# A minibinder against a DUF302 domain-containing protein

The target was a DUF302 domain-containing protein from Gammaproteobacteria.

Target sequence: MNKTLLTLLAALLLSSSTFATHTPIHSPTEEILVEHSVVKMQLAPGISIEDASQAMLSKAADLNLKLVGRQQTSKALQQRGIASPHIEIFQFCNPEDAAKMVRHDIIYASYMPCRIALVEDNNGTPWLTTLNLNMMISRSLLPDEIYRIAVSTNTKIMTIMTAGANGDF

Starting binder: MKQRIEFSPNGDYTVTYGEEYEMSDEEWEEQFRKFARAISGVSPEQRARHVEPLSQYLSPELRELLLRVLRESQ

Here is the predicted structure of the unmutated complex.
Amino acid sequence: MNKTLLTLLAALLLSSSTFATHTPIHSPTEEILVEHSVVKMQLAPGISIEDASQAMLSKAADLNLKLVGRQQTSKALQQRGIASPHIEIFQFCNPEDAAKMVRHDIIYASYMPCRIALVEDNNGTPWLTTLNLNMMISRSLLPDEIYRIAVSTNTKIMTIMTAGANGDF
Amino acid sequence: MKQRIEFSPNGDYTVTYGEEYEMSDEEWEEQFRKFARAISGVSPEQRARHVEPLSQYLSPELRELLLRVLRESQ
Repeated sequence: MNKTLLTLLAALLLSSSTFATHTPIHSPTEEILVEHSVVKMQLAPGISIEDASQAMLSKAADLNLKLVGRQQTSKALQQRGIASPHIEIFQFCNPEDAAKMVRHDIIYASYMPCRIALVEDNNGTPWLTTLNLNMMISRSLLPDEIYRIAVSTNTKIMTIMTAGANGDF
Repeated sequence: MKQRIEFSPNGDYTVTYGEEYEMSDEEWEEQFRKFARAISGVSPEQRARHVEPLSQYLSPELRELLLRVLRESQ
């Protein structure tokens, strides 16, 4: 009294210790991390914010991209007597490409004009930043003409940013 | 310019350029294997639209490494 009772008791204990638990108590978010949406580029050592600004403007002119906006946010704060690290936004556009994209769908207007931000971080390190547009292009089912425009435009933006970061006139 | 690209499992990625953002060849291969896994379900016709945009962030040498990893992952 015996091996049969012990066997049944052991089987019962083993079966009671096994639960298939699956329901996420907290679903792991596939987080949309803000840093995935942005390309960051430090200025090279010895390159000033002024050099970066002028190199970007020179390179954009070489690529036939119009400067359609320039927002000098930190300058506006400083004129009010408020200390600020550098904050400046450059907006570049090809108007013909913009018109083609909007004619396909108005949603593309939200990605234009392309913006390059020239900013200092809290340590005084200068950066150029822009949207990670190539990641969004890859994740999208774009019409062929829109795909070609978007990829070509982002290549020009990266060329401008690289010229700015290196002070390359 | 030195750079770092880091993939999450869903295929999203960071892009940073700067002197302290260098990655070793082994680190690049690991990141490119993550990319290869993230696009493994993409049809052959659509793969180029994932590879071409990523490659624009890469040096010519890193583009060759990416293509090698993609071939080895098939």

All structures and effects on binding described here were predicted computationally, not measured in a laboratory.

## p.Val15Leu/p.Val42Lys

Val15, in the binder's second strand, packed against target Val39 and paired backbones with Lys40; binder Val42, in a loop, made no lasting contact. The edits were predicted to strengthen binding, and this mutant became the current lead. Leu15 kept the same partners and Lys42 found none, so their direct contacts did not explain the gain.

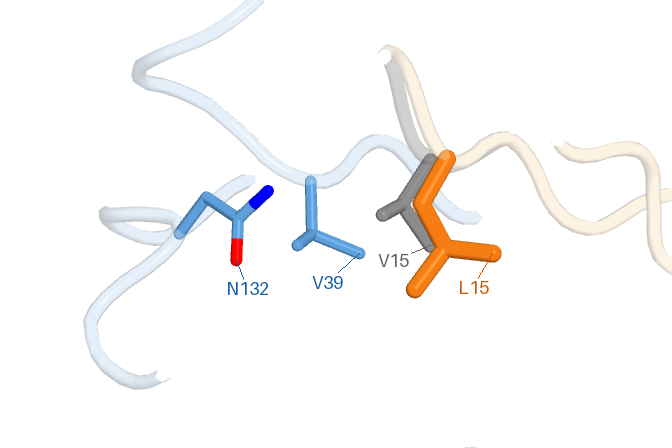
p.Val15Leu near target Val39 and Asn132, with the old side chain gray, the new one orange and target residues blue. Each close-up shows one of several predicted models, with close polar atoms joined by dashes; the text goes by what most predictions agree on, which may be fewer bonds.

## p.Asp12Lys/p.His50Met

Binder Asp12, in the second strand, formed a salt bridge with target Arg139, while His50, in the binder's second helix, hydrogen-bonded to the backbone of target Ser138. Predicted affinity sank far below that of the current lead. Lys12 lost the bridge and Met50 disengaged. Charge reversal and the loss of a hydrogen-bonding side chain may both have contributed.

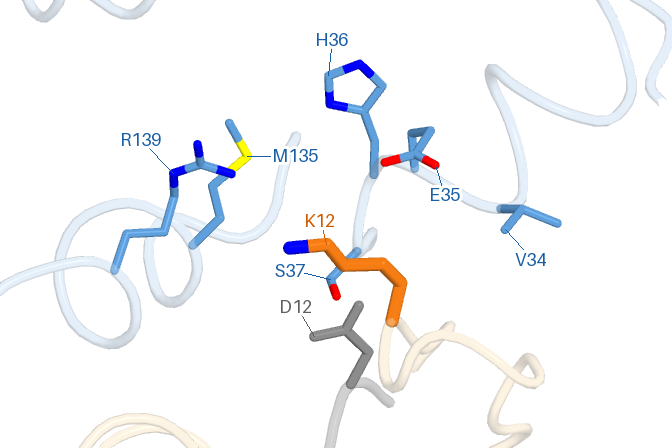
p.Asp12Lys with target Glu35, His36, Met135 and Arg139.

## p.Glu19Pro/p.Pro53Ala

The binder's loop residue Glu19 touched target Pro45, and its second-helix Pro53 lay against target Asn134 and Tyr147. Modelling placed the mutant above the current lead, which it replaced. Pro19 added contact with target Gln42, and Ala53 settled against target Leu133. Removing a proline may have relaxed the helix, although neither edit was tested alone.

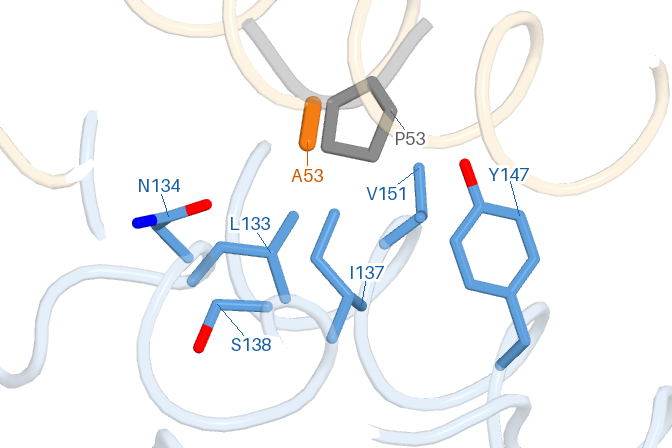
p.Pro53Ala with target Leu133, Asn134, Ile137 and Tyr147.

## p.Tyr13Phe/p.Gln46His

Tyr13, in the binder's second strand, hydrogen-bonded to target Asn132; Gln46, in its second helix, bonded to the target backbone at Ile137 and Ser140. The edits improved predicted binding and were carried forward. Phe13 made backbone hydrogen bonds with target His36, Ser37 and Val38, while His46 kept the Ile137 bond and touched target Ser140 and Leu141. Losing the hydroxyl may have allowed closer strand pairing.

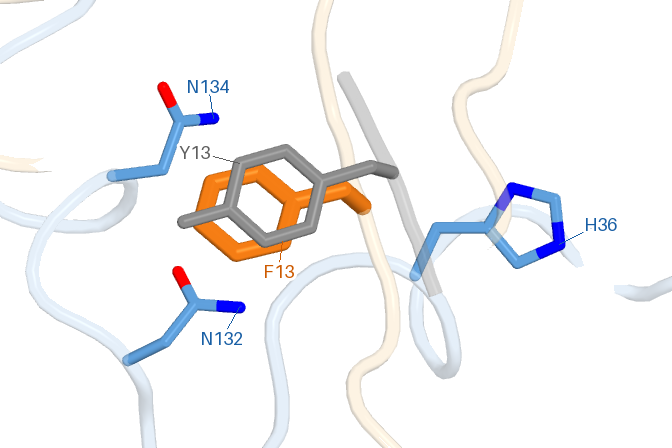
p.Tyr13Phe beside target His36, Asn132 and Asn134.

## p.Met1Tyr/p.Gly11Asn

The binder's terminal Met1 rested on target Met41, and its second-strand Gly11 grazed target Asn134. Expected affinity fell far below that of the current lead. Tyr1 exchanged the Met41 packing for a hydrogen bond to the backbone of target Gln42, and the Asn11 backbone bonded to Asn134. These polar contacts perhaps failed to repay the loss of hydrophobic packing or of glycine's flexibility.

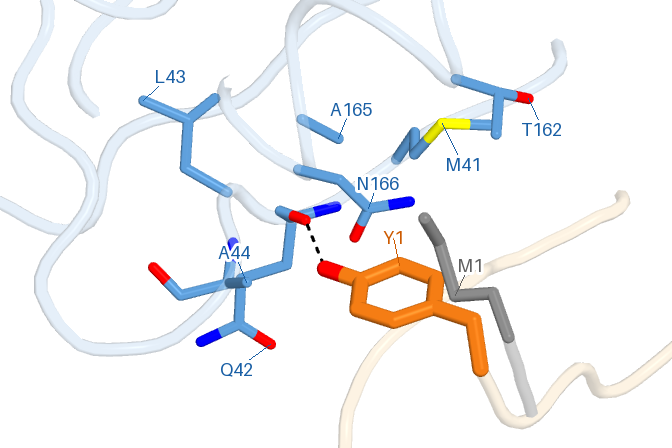
p.Met1Tyr near target Met41 and Gln42.

## p.Arg49Tyr/p.His50Phe

In the binder's second helix, Arg49 formed a salt bridge with target Asp144 and lay against Leu141 and Tyr147; binder His50 touched target Ile137 and Ser138. The prediction ranked this mutant far below the current lead. Tyr49 preserved the packing but not the bridge, and Phe50 lost Ile137, suggesting that aromatic bulk could not replace charge and polarity here.

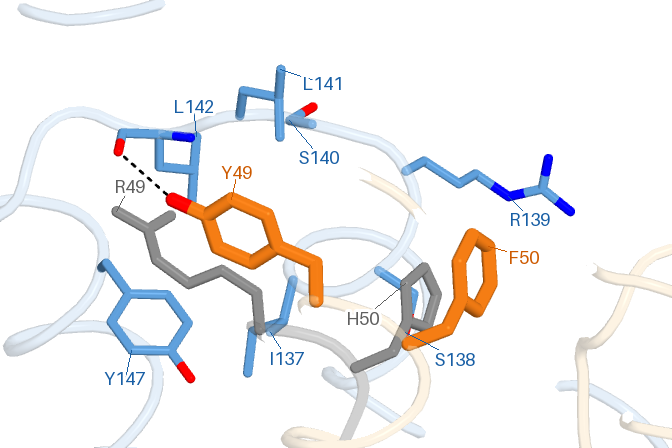
p.Arg49Tyr/p.His50Phe with target Ile137, Ser138, Leu141 and Tyr147.

## p.Phe7Arg/p.Ser8Val

In the binder's first strand, Phe7 had no persistent target partner and Ser8 only brushed target His36. The edits were predicted to weaken binding greatly, and no reliable bound arrangement emerged. The old contacts offered little explanation, but Phe7 may have supported the binder's own fold.

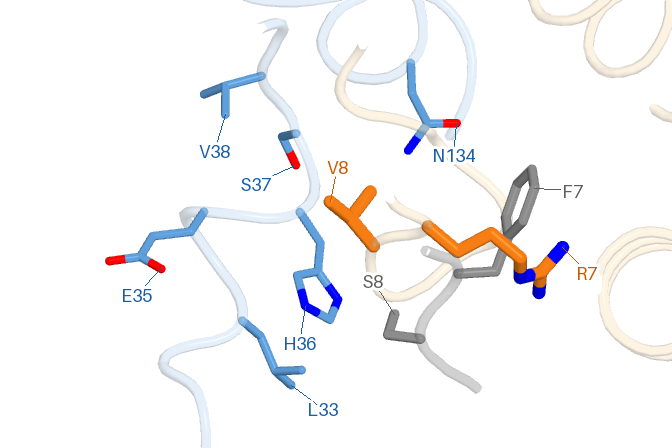
p.Phe7Arg/p.Ser8Val laid onto the earlier design's pose, near target Glu35, His36 and Ser37.

## p.Glu52Asp/p.Tyr57His

On the binder's second helix, Glu52 packed against and hydrogen-bonded to target Tyr147. Binder Tyr57 sat among target Asn132, Leu133, Asn154 and Met158, bonding to Asn154 and the Leu133 backbone. Computed affinity dropped far below that of the current lead. Asp52 kept its hydrogen bond, but His57 retained only Met158, probably because its shorter side chain lacked tyrosine's reach.

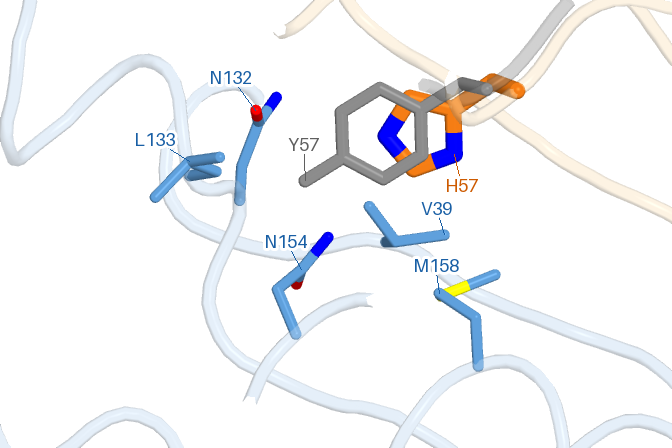
p.Tyr57His among target Asn132, Leu133, Asn154 and Met158.

## p.Thr16Ala/p.Tyr57Phe

The binder's second-strand Thr16 touched target Lys40 and Trp127, while its Tyr57 hydrogen-bonded to target Leu133 and Asn154. Modelling put the mutant far behind the current lead and could not position it with confidence. The missing tyrosine hydroxyl was a plausible cause, but could not be separated from the shortening of Thr16.

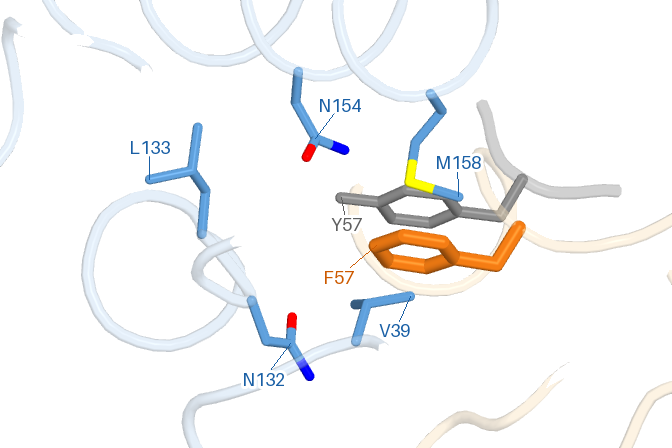
p.Tyr57Phe with target Leu133, Asn154 and Met158.

## p.Leu15Arg/p.His46Asp

Binder Leu15 packed against target Val39, and binder His46 against target Ser140 and Leu141. The edits sharply weakened predicted binding. The binder adopted a different pose, with Arg15 forming a salt bridge to target Glu30 and Asp46 near the like-charged target Glu35. The original, uncharged contact sites probably accommodated one or both charges poorly.

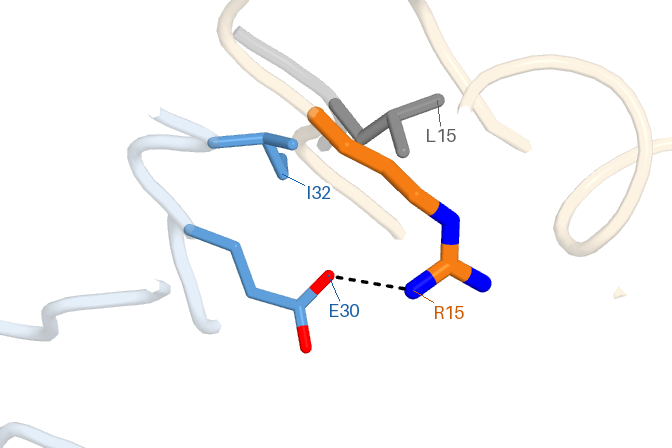
p.Leu15Arg near target Glu30 and Ile32, with the old binder laid onto the new pose.

## p.Glu6Arg/p.Phe7Tyr

Neither Glu6 nor Phe7, in the binder's first strand, consistently touched the target. The mutant's predicted affinity fell below that of the current lead. The new residues were equally detached, but binder Phe13 lost its backbone bond to target His36, suggesting an indirect effect.

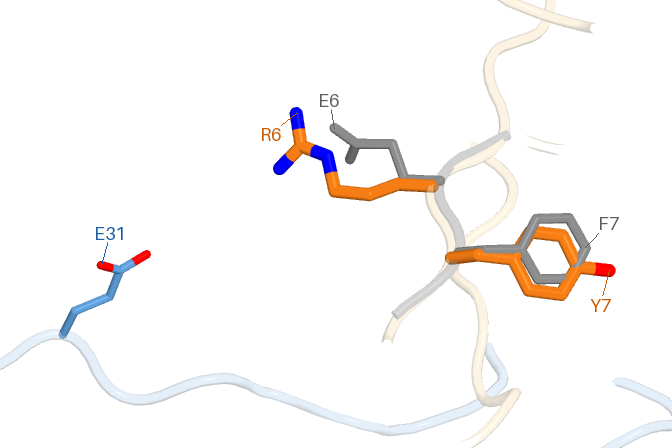
p.Glu6Arg/p.Phe7Tyr with target Glu31.

## p.Leu15Val/p.Tyr21Trp

Binder Leu15 contacted target Val39, and the binder's loop residue Tyr21 leaned on target Trp127. The prediction placed this mutant about level with the current lead, which was retained. Val15 kept its backbone pairing but lost the Val39 packing, while Trp21 stayed on Trp127 and hydrogen-bonded to target Gln42. The edits may have been neutral or have offset each other.

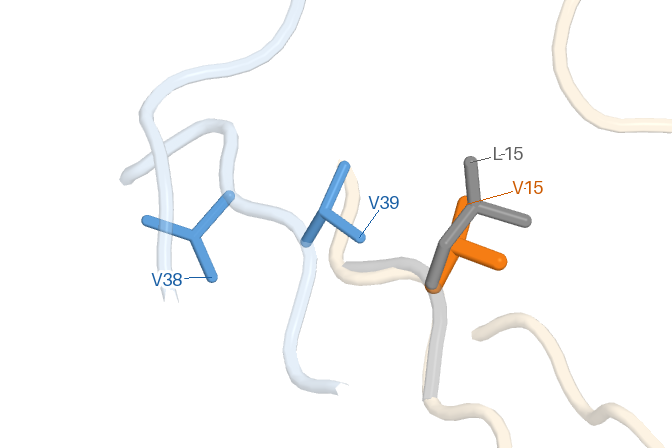
p.Leu15Val beside target Val38 and Val39.

## p.Phe7Trp/p.Phe13Ile

Binder Phe7 lacked a stable target contact, whereas binder Phe13 paired with the target backbone and packed against Asn132 and Asn134. The edits were expected to weaken binding severely, and no dependable complex was obtained. Branched isoleucine may have fitted poorly where a flat ring had lain, or tryptophan may have strained the fold.

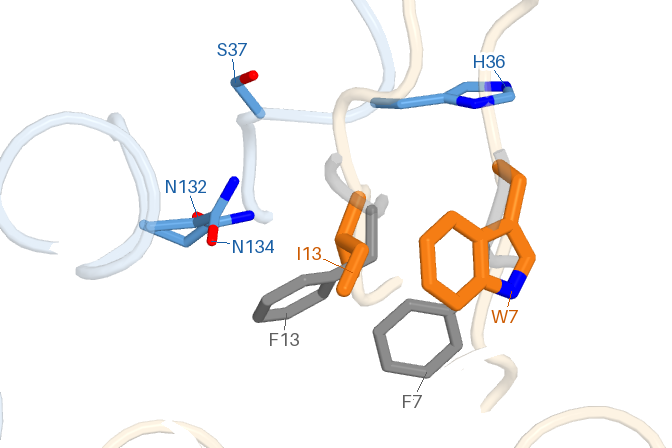
p.Phe7Trp/p.Phe13Ile laid onto the earlier design's pose, with target His36, Ser37, Asn132 and Asn134.

## p.Leu15Gln/p.Arg49Met

Binder Leu15 offered a hydrophobic surface to target Val39, and binder Arg49 a positive charge to target Asp144. Modelled affinity sank far below that of the current lead, and the binder's placement was uncertain. Polar glutamine and neutral methionine each removed a chemical match, so either could have been responsible.

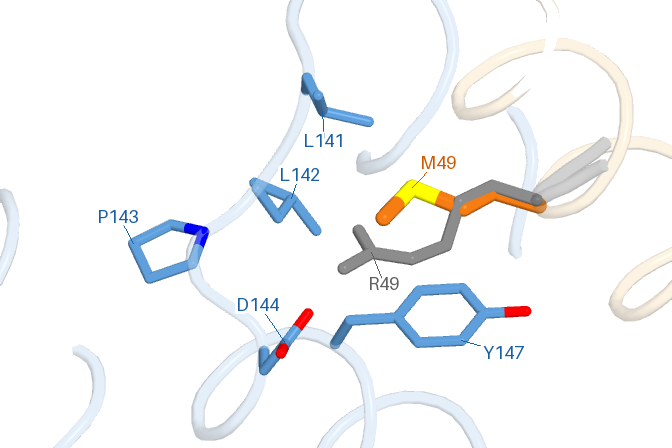
p.Arg49Met laid onto the earlier design's pose, near target Leu141, Asp144 and Tyr147.

## p.Leu15Met/p.Glu52Asp

Binder Leu15 paired backbones with target Val38 and Lys40, and binder Glu52 engaged target Tyr147. Computation ranked the mutant far below the current lead. Asp52 kept its hydrogen bond and Met15 still touched target Val39, but both Met15 and binder Phe13 lost their backbone bonds to Val38. Flexible methionine may have supported the strand pairing less well.

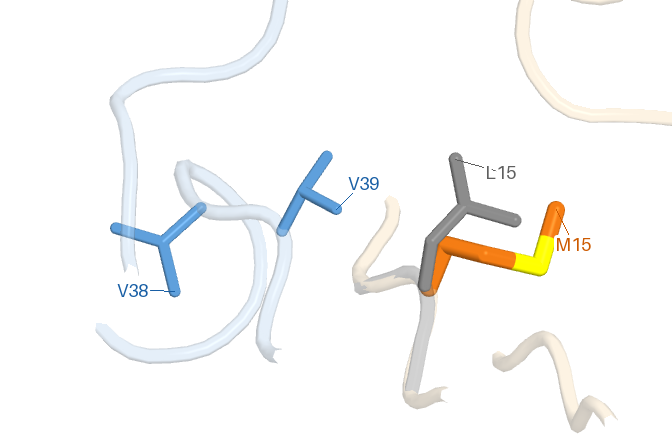
p.Leu15Met beside target Val38 and Val39.

## p.Glu45Asp/p.Glu52Asp

In the binder's second helix, Glu45 touched target Leu141 but lay near the like-charged Asp144; binder Glu52 contacted target Tyr147. The edits were predicted to strengthen binding and were kept. Asp45 only skimmed Leu141 and no longer approached Asp144, Asp52 retained both bonding and packing with Tyr147, and binder Arg49 and Ala53 gained contact with target Ile137. Reduced repulsion was a plausible explanation. Since Asp52 was tolerated here, its earlier setbacks probably owed more to p.Tyr57His and p.Leu15Met.

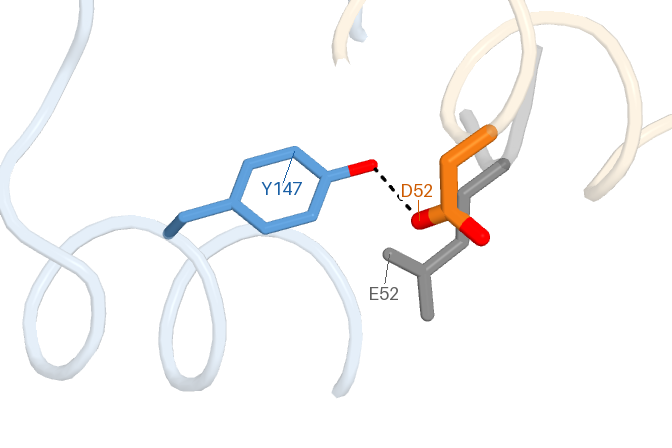
p.Glu52Asp beside target Tyr147.

## The resulting binder and the target's preferences

The best design combined p.Tyr13Phe/p.Val15Leu/p.Glu19Pro/p.Val42Lys/p.Glu45Asp/p.Gln46His/p.Glu52Asp/p.Pro53Ala. It was predicted to bind far better than the starting binder, through a confidently modelled interface.

Final binder: MKQRIEFSPNGDFTLTYGPEYEMSDEEWEEQFRKFARAISGKSPDHRARHVDALSQYLSPELRELLLRVLRESQ

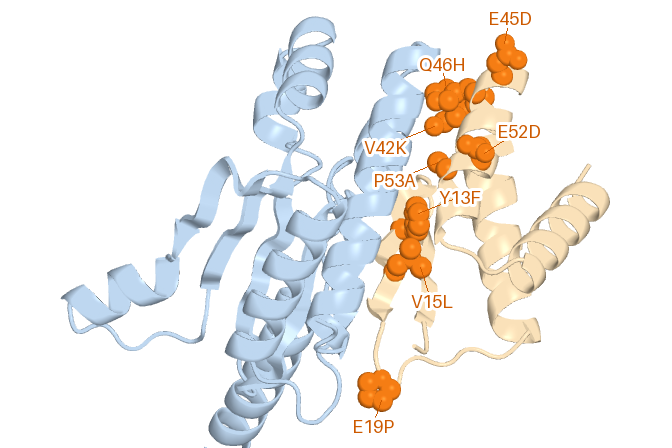
The final complex, with the target pale blue, the binder pale orange and side chains that differ from the start as orange spheres.

The predictions favored a binder that held the target with a strand and a helix. In the strand, binder positions 13, 15 and 17 paired with the backbone of target Val38, Lys40 and Gln42. The better designs carried aspartate at 12, phenylalanine at 13 and a branched hydrophobic residue, leucine or valine, at 15.

In the binder's helix, the predictions favored Arg49 against target Asp144, histidines at 46 and 50 near target Ile137, an acidic residue at 52 bonding to target Tyr147, a small alanine at 53, and Tyr57 reaching target Leu133 and Asn154. The shorter aspartate at 45 appeared to keep negative charge away from Asp144.

They disfavored mutants that reversed the binder's charge at 12, removed it at 49, placed arginine, glutamine or methionine at 15, or replaced Tyr57, Phe7 or the Met1 and Gly11 pair. Because every mutant carried two edits, these single-position preferences remained inferences.